The target was DivK, a polar-differentiation response regulator from Cytophagales, or possibly one domain of it.

Target sequence: MSQEKINRVMLVDDDEIHSNLCYELILRAGIANTVTIFNDAEEALAYLRTGVQNPVELPDLIFLDINMPFMDGWDFLDAYEEFRPQLKKEIMLILLTSSVYKNDIEKAKQYKAVSEYIKTPISIDKLVETRNEYFKHLKTV

Starting minibinder, 66 residues: MRRSMERSIESIIQFAKIVAEDNDDDGLYRLRRLVERSAKRNGGSDNPPFQSVLKLLDQLLEEHRQ

Computed backbone of the complex, before any changes:
């Protein structure tokens, strides 16, 4: 297996415990060079939106928690889909959730930005699989 | 908010098992500090579910100090 790391991982999750645990798991899996946590969905969107003009700081992969109380992950995705086509970098986006309701799974499939839907807590093995899928996706056209 | 607590406790226990199986005392200490900090923010250290988790973490840390 390749030991190549994803350069920039962004984690959007407003729960202090959940986001820190996911951060620690990503580091333990050894899959990323940098991991940045955004505890506020609107701040994460604002950061990504600056990437239309300045793509250097854009993440390669986003983990997005669906279950956020103020701006939930669906609201995030609606806003993100508006400007995502203007970004000059392809970003893999993975939804994280603590529950697997069928309606949420089918709703996630309606968003072109969403690559995968994963139940938390995410395992080290699943994180390694995600890294492998990321690099496999980059090599296919 | 209270359903967030149940999610957090499950995640904490699962992460603690991973860290303990790897004999990573620093990881257990970091987890304990995170839980303790969060308990203080959520109305103080007297939250019974967080206190039970803190006791588990202390037991795991003690077992590794052989």
């Amino acid at each position: 297996m390749s030991q190549e790391k994803i350069n920039r991982v962004m984690l959007v999750d407003d729960d202090e415990i959940h986001s820190n645990l996911c951060y620690e798991l990503i580091l333990r899996a050894g899959i990323a060079n940098t991991v940045t946590i955004f505890n506020d969905a609107e701040e994460a969107l604002a950061y990504l939106r600056t990437g239309v003009q300045n793509p250097v700081e854009l993440p390669d992969l986003i983990f997005l928690d669906i279950n956020m109380p103020f701006m939930d992950g669906w609201d995030f995705l609606d806003a993100y889909e508006e400007f995502r086509p203007q970004l000059k970098k392809e970003i893999m986006l993975i939804l994280l959730t603590s529950s697997v309701y069928k309606n949420d799974i089918e709703k996630a499939k309606q968003y072109k930005a969403v690559s995968e839907y994963i139940k938390t807590p995410i395992s080290i093995d699943k994180l390694v699989e995600t890294r492998n899928e990321y690099f496999k996706h980059l090599k296919t056209v | 908010m209270r359903r967030s607590m149940e999610r957090s406790i499950e995640s904490i226990i699962q992460f603690a098992k991973i860290v303990a199986e790897d004999n990573d005392d620093d990881g257990l200490y970091r987890l304990r500090r995170l839980v303790e900090r969060s308990a203080k923010r959520n109305g103080g250290s007297d939250n019974p579910p967080f206190q039970s988790v803190l006791k588990l973490l202390d037991q795991l840390l003690e077992e590794h100090r052989q």

The target's site included a helical surface with hydrophobic I17, L21 and L25 among charged E16, E24 and R28. Nearby lay acidic D13, D15 and D65, and the stretch from K119 to I124. All structures and binding effects here were computed, and none was checked by experiment. Each mutant was compared with the template, the best binder design up to that point.

The first mutant, I12L+D22R, was expected to be a weaker binder. In binder helix 1, I12 had rested against target I17 and D22 had paired with target R28. Arginine would put like charges together, though with no reliable pose for the mutant, that remained an inference.

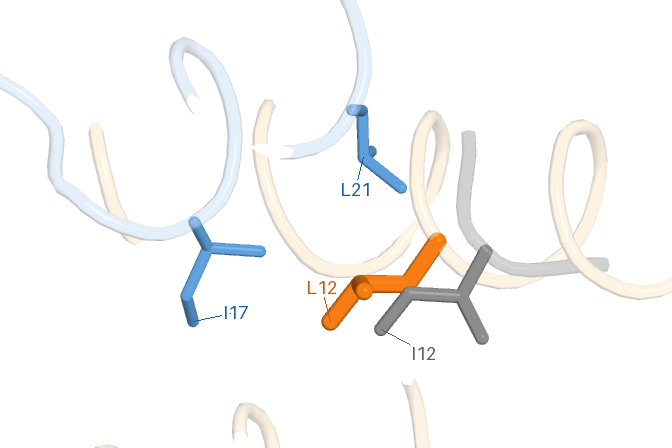
I12L near target I17 and L21, with the old side chain gray, the new one orange and target residues blue. In every panel, a dashed line is a polar contact in that particular model; the text counts only contacts that most of the models share.

With R7Y+F15L+D24W, computed binding went down. On helix 1, R7 had paired with target D65 and F15 had covered target L21, E24 and L25, while loop residue D24 had paired with target R28. The mutant could not be placed confidently, perhaps because it shed these charges and shrank a hydrophobic contact.

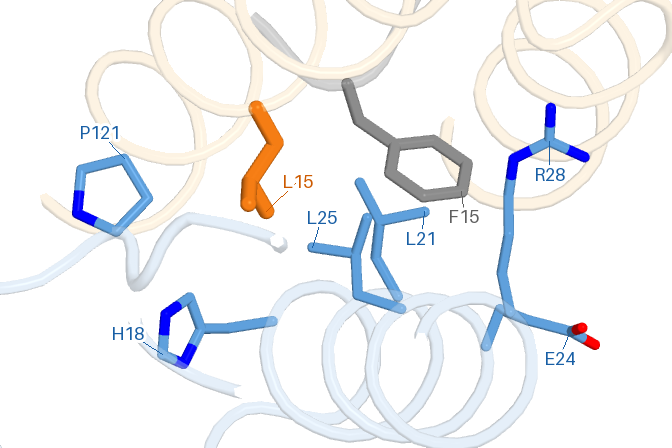
F15L near target L21, E24, L25 and R28.

Predicted affinity was lower for R30A+S38F, both in helix 2. Alanine could not keep R30's salt bridge to target E24, and phenylalanine may have been too bulky where S38 had met target I17. No dependable pose emerged to test either idea.

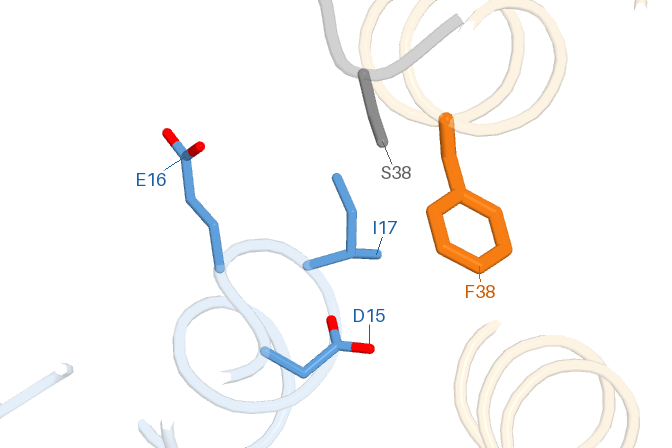
S38F near target D15, E16 and I17.

L31Y+R41N, also in helix 2, lowered computed binding. L31 had only grazed target L21, and R41 had formed a salt bridge with target E16. The new placement was uncertain, but short, neutral asparagine could not supply that charge pairing.

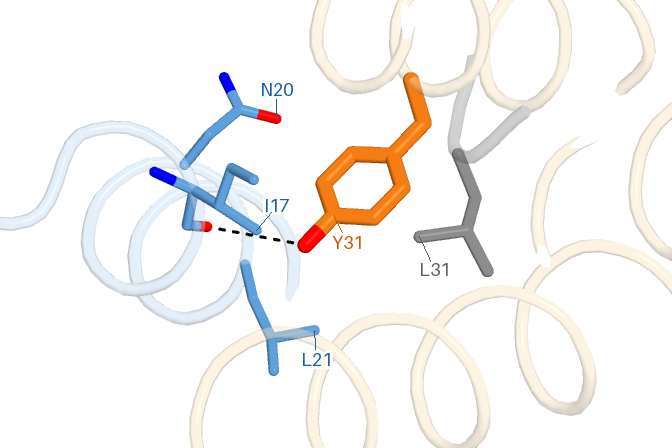
L31Y near target I17, N20 and L21.

R30Y+F50I was expected to be a stronger binder and became the template. R30 had paired with target E24 but sat close to target R28. Tyrosine packed against E24 without that positive charge, plausibly relieving repulsion. In helix 3, I50 gave up F50's contact with target I17. Elsewhere, binder R7 gained bonds to target D15 and the N67 backbone, while binder D22 lost its bridge to R28.

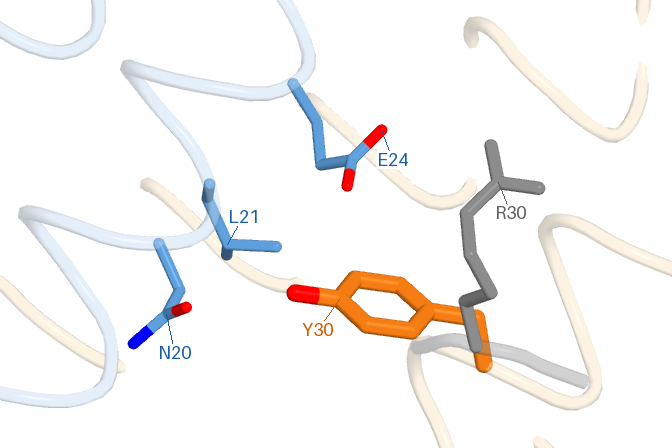
R30Y near target N20, L21 and E24.

For E10K+Q14E+L34V, predicted affinity was far lower. In helix 1, E10 had paired with target K119 and Q14 had hydrogen-bonded to the target I122 backbone. In helix 2, L34 had lain across target I17, N20 and L21. No convincing pose remained, and a reversed charge, a lost hydrogen-bond donor or a shorter side chain could each have contributed.

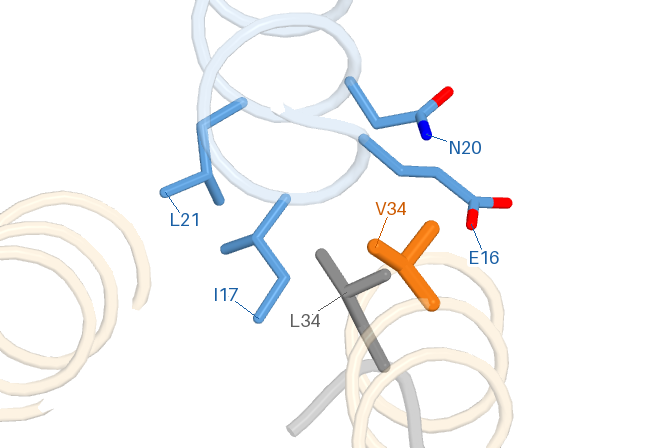
L34V near target E16, I17, N20 and L21.

Computed binding went down sharply with L31F+R41Y. Binder L31 had by now settled against target L21, and R41 still paired with target E16. The complex was too uncertain to read, but as with L31Y+R41N, a ring had replaced leucine and the charge facing E16 was gone.

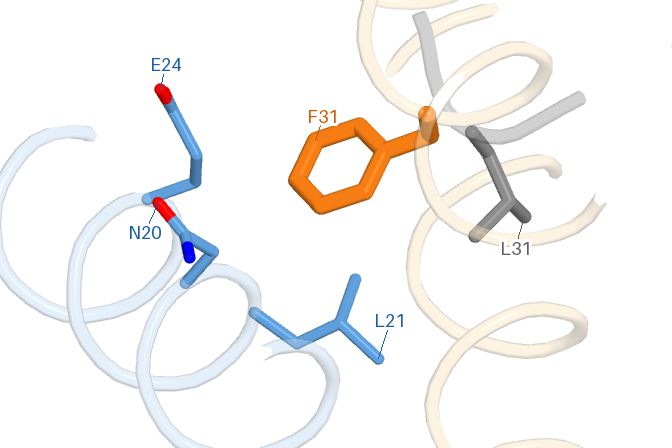
L31F near target N20, L21 and E24.

R7E+Q14T was expected to be a much weaker binder. R7 had paired with target D13, D15 and D65, which would probably repel glutamate. Threonine might also fall short of target P121 and the I122 backbone, which Q14 had reached. The mutant had no trustworthy pose.

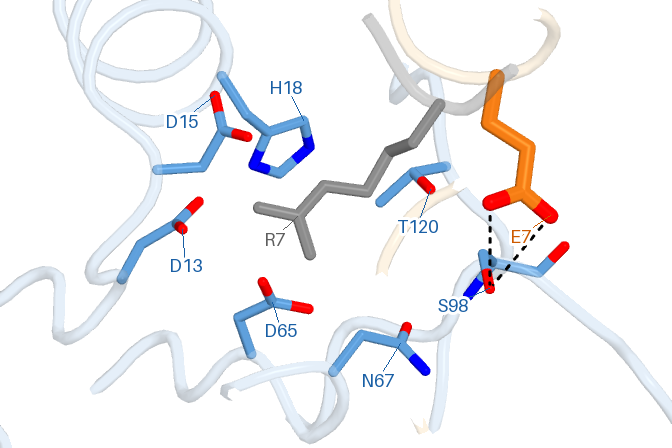
R7E near target D13, D15, D65 and N67.

Y30H+S38Q gave a far lower predicted affinity, again without a reliable pose. Histidine offered a smaller ring than the tyrosine that had rested on target E24, and glutamine may have been too long for serine's spot beside target I17.

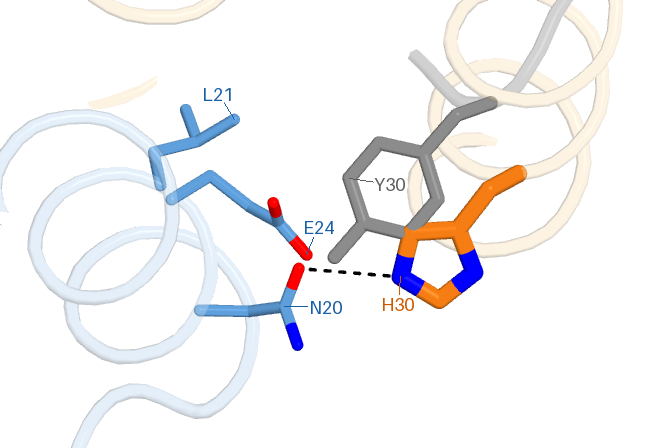
Y30H near target N20, L21 and E24.

With M1S+S11A, computed binding went up, and both substitutions were kept. Position 1, in the terminal loop, had no lasting contact before or after, and position 11 only brushed target H18, L21 and P121 either way. The contacts did not explain the gain, though alanine's preference for helices might have steadied helix 1.

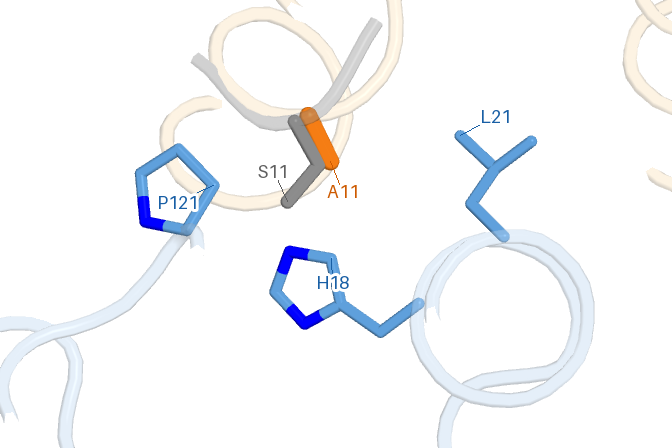
S11A near target H18, L21 and P121.

F15W+I18H, both in helix 1, sent computed binding far down. F15 had fitted against target L21, E24, L25 and R28, with I18 just reaching target L25 and I124. No firm placement was found. Tryptophan may have been too large, or histidine too polar for those hydrophobic neighbors.

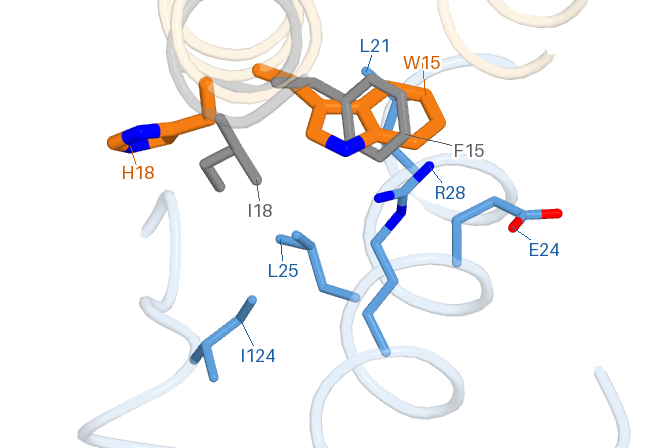
F15W+I18H laid onto the template's pose, near target L21, E24, L25, R28 and I124.

Predicted affinity was higher for S8T+S38N, which became the template. In helix 1, threonine preserved serine's hydrogen bond to target D15 and its contact with target I17. In helix 2, N38 stayed against I17 and added a hydrogen bond to target E16, while binder R37 lost its bridge to E16. Asparagine may have offered a useful polar group without the reach of phenylalanine or glutamine.

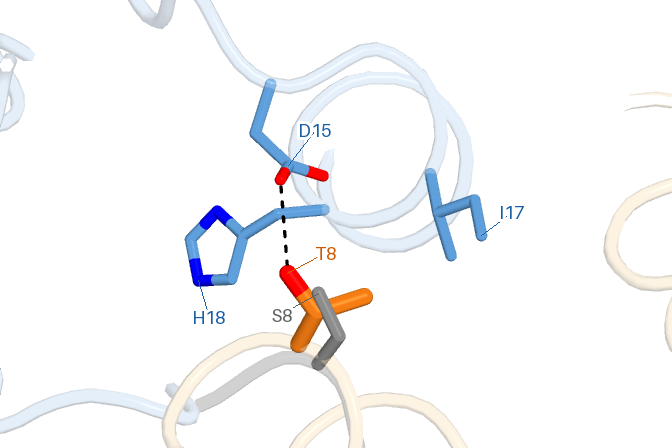
S8T near target D15, I17 and H18.

R7N+G44R+L61I was expected to be a stronger binder and was carried forward. N7 gave up arginine's bridges to target D13 and D65, stayed against target S98, and hydrogen-bonded to target T120 and its backbone. Loop position 44 and helix 3 position 61 made no stable target contact before or after. Binder L34 gained contact with target E16, and binder T8 lost its bond to target D15. The short amide's fit to T120 was a plausible cause, though it was never tested alone.

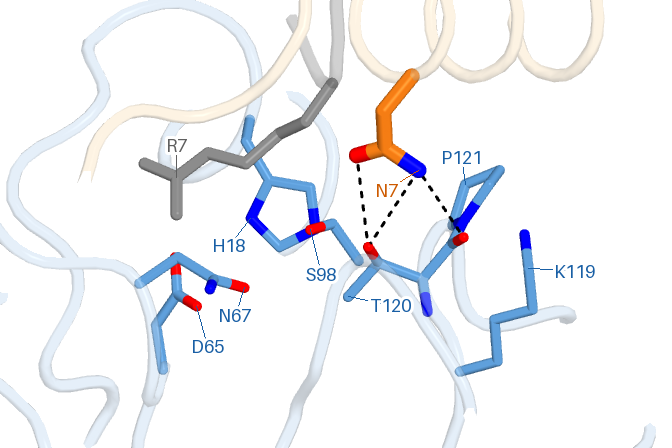
R7N near target D65, S98 and T120.

Computed binding fell steeply for L34F+N42H. In helix 2, L34 had spanned target E16, I17, N20 and L21, whereas F34 kept only I17 and N20. H42 skimmed E16, where asparagine had made no regular contact. Binder D22 regained target R28, but binder E10, Y30 and L31 lost target K119, E24 and L21, respectively, suggesting that the binder had shifted.

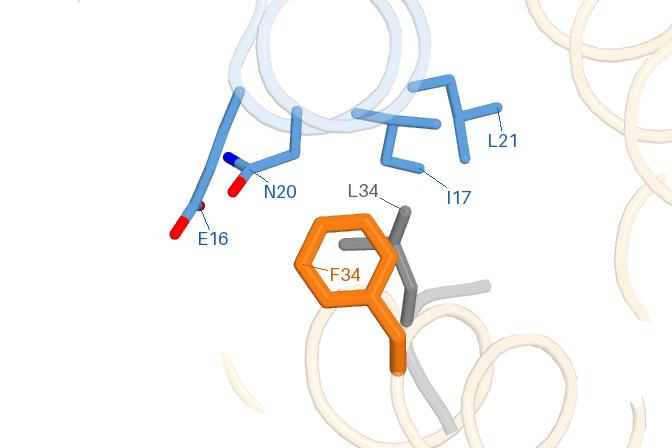
L34F near target E16, I17, N20 and L21.

L31Q+N42H had a much lower predicted affinity and could not be positioned with confidence. N42 had been off the interface, while L31 had leaned on target L21, a hydrophobic partner that would probably suit glutamine poorly. N42H could also have contributed.

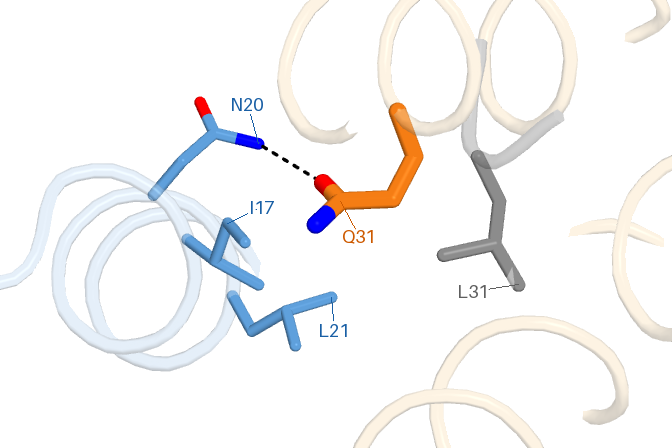
L31Q near target I17, N20 and L21.

L34F+S45E+Q59R was expected to be a weaker binder. Loop position 45 and helix 3 position 59 stayed clear of lasting target contact. F34 again lost target E16 and L21, with the same changes at binder E10, D22, Y30 and L31. The repetition with different companions suggested that the rigid ring was disturbing the fit.

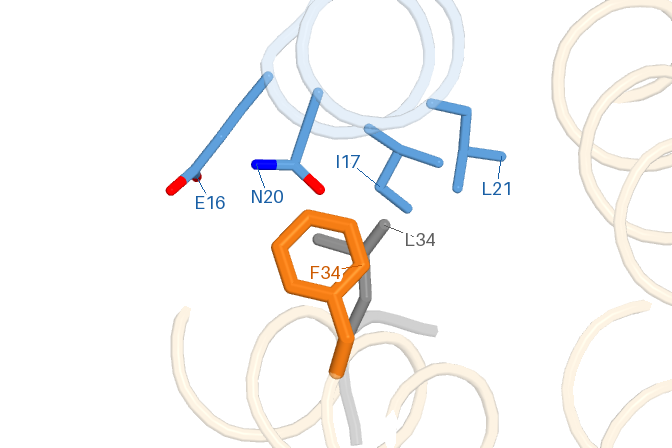
L34F near target E16, I17, N20 and L21.

The best design overall was the template carrying M1S+R7N+S8T+S11A+R30Y+S38N+G44R+F50I+L61I. It had a confidently modeled interface and a far higher predicted affinity than the starting design.

Final sequence: SRRSMENTIEAIIQFAKIVAEDNDDDGLYYLRRLVERNAKRNGRSDNPPIQSVLKLLDQLIEEHRQ

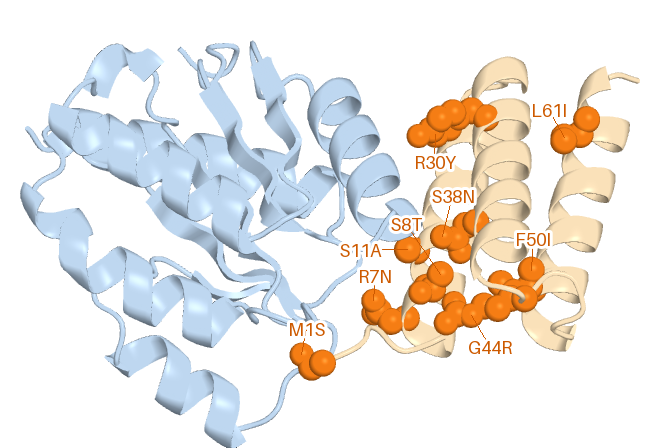
The final complex, with the target pale blue, the binder pale orange and side chains that differ from the start as orange spheres.

The predictions favored hydrophobic side chains of the right size over target I17, L21 and L25: I12 and F15 from binder helix 1, and L31 and L34 from helix 2. Binder Y30 lay against target E24, A11 against P121, and I18 against I124.

Around this core, they favored matched charges, with binder R3 at target D13 and D65, E10 at K119, D24 at R28, and R41 at E16. Neutral amides supplied hydrogen bonds, from binder N7 to target T120, Q14 to the I122 backbone, and N38 to E16.

The models argued against like charges facing each other, smaller or larger replacements at binder positions 15 and 34, rings or glutamine at 31, and long or bulky residues at 38. Because substitutions always came in groups, each of these preferences remained an inference, with the case against phenylalanine at 34 the best supported.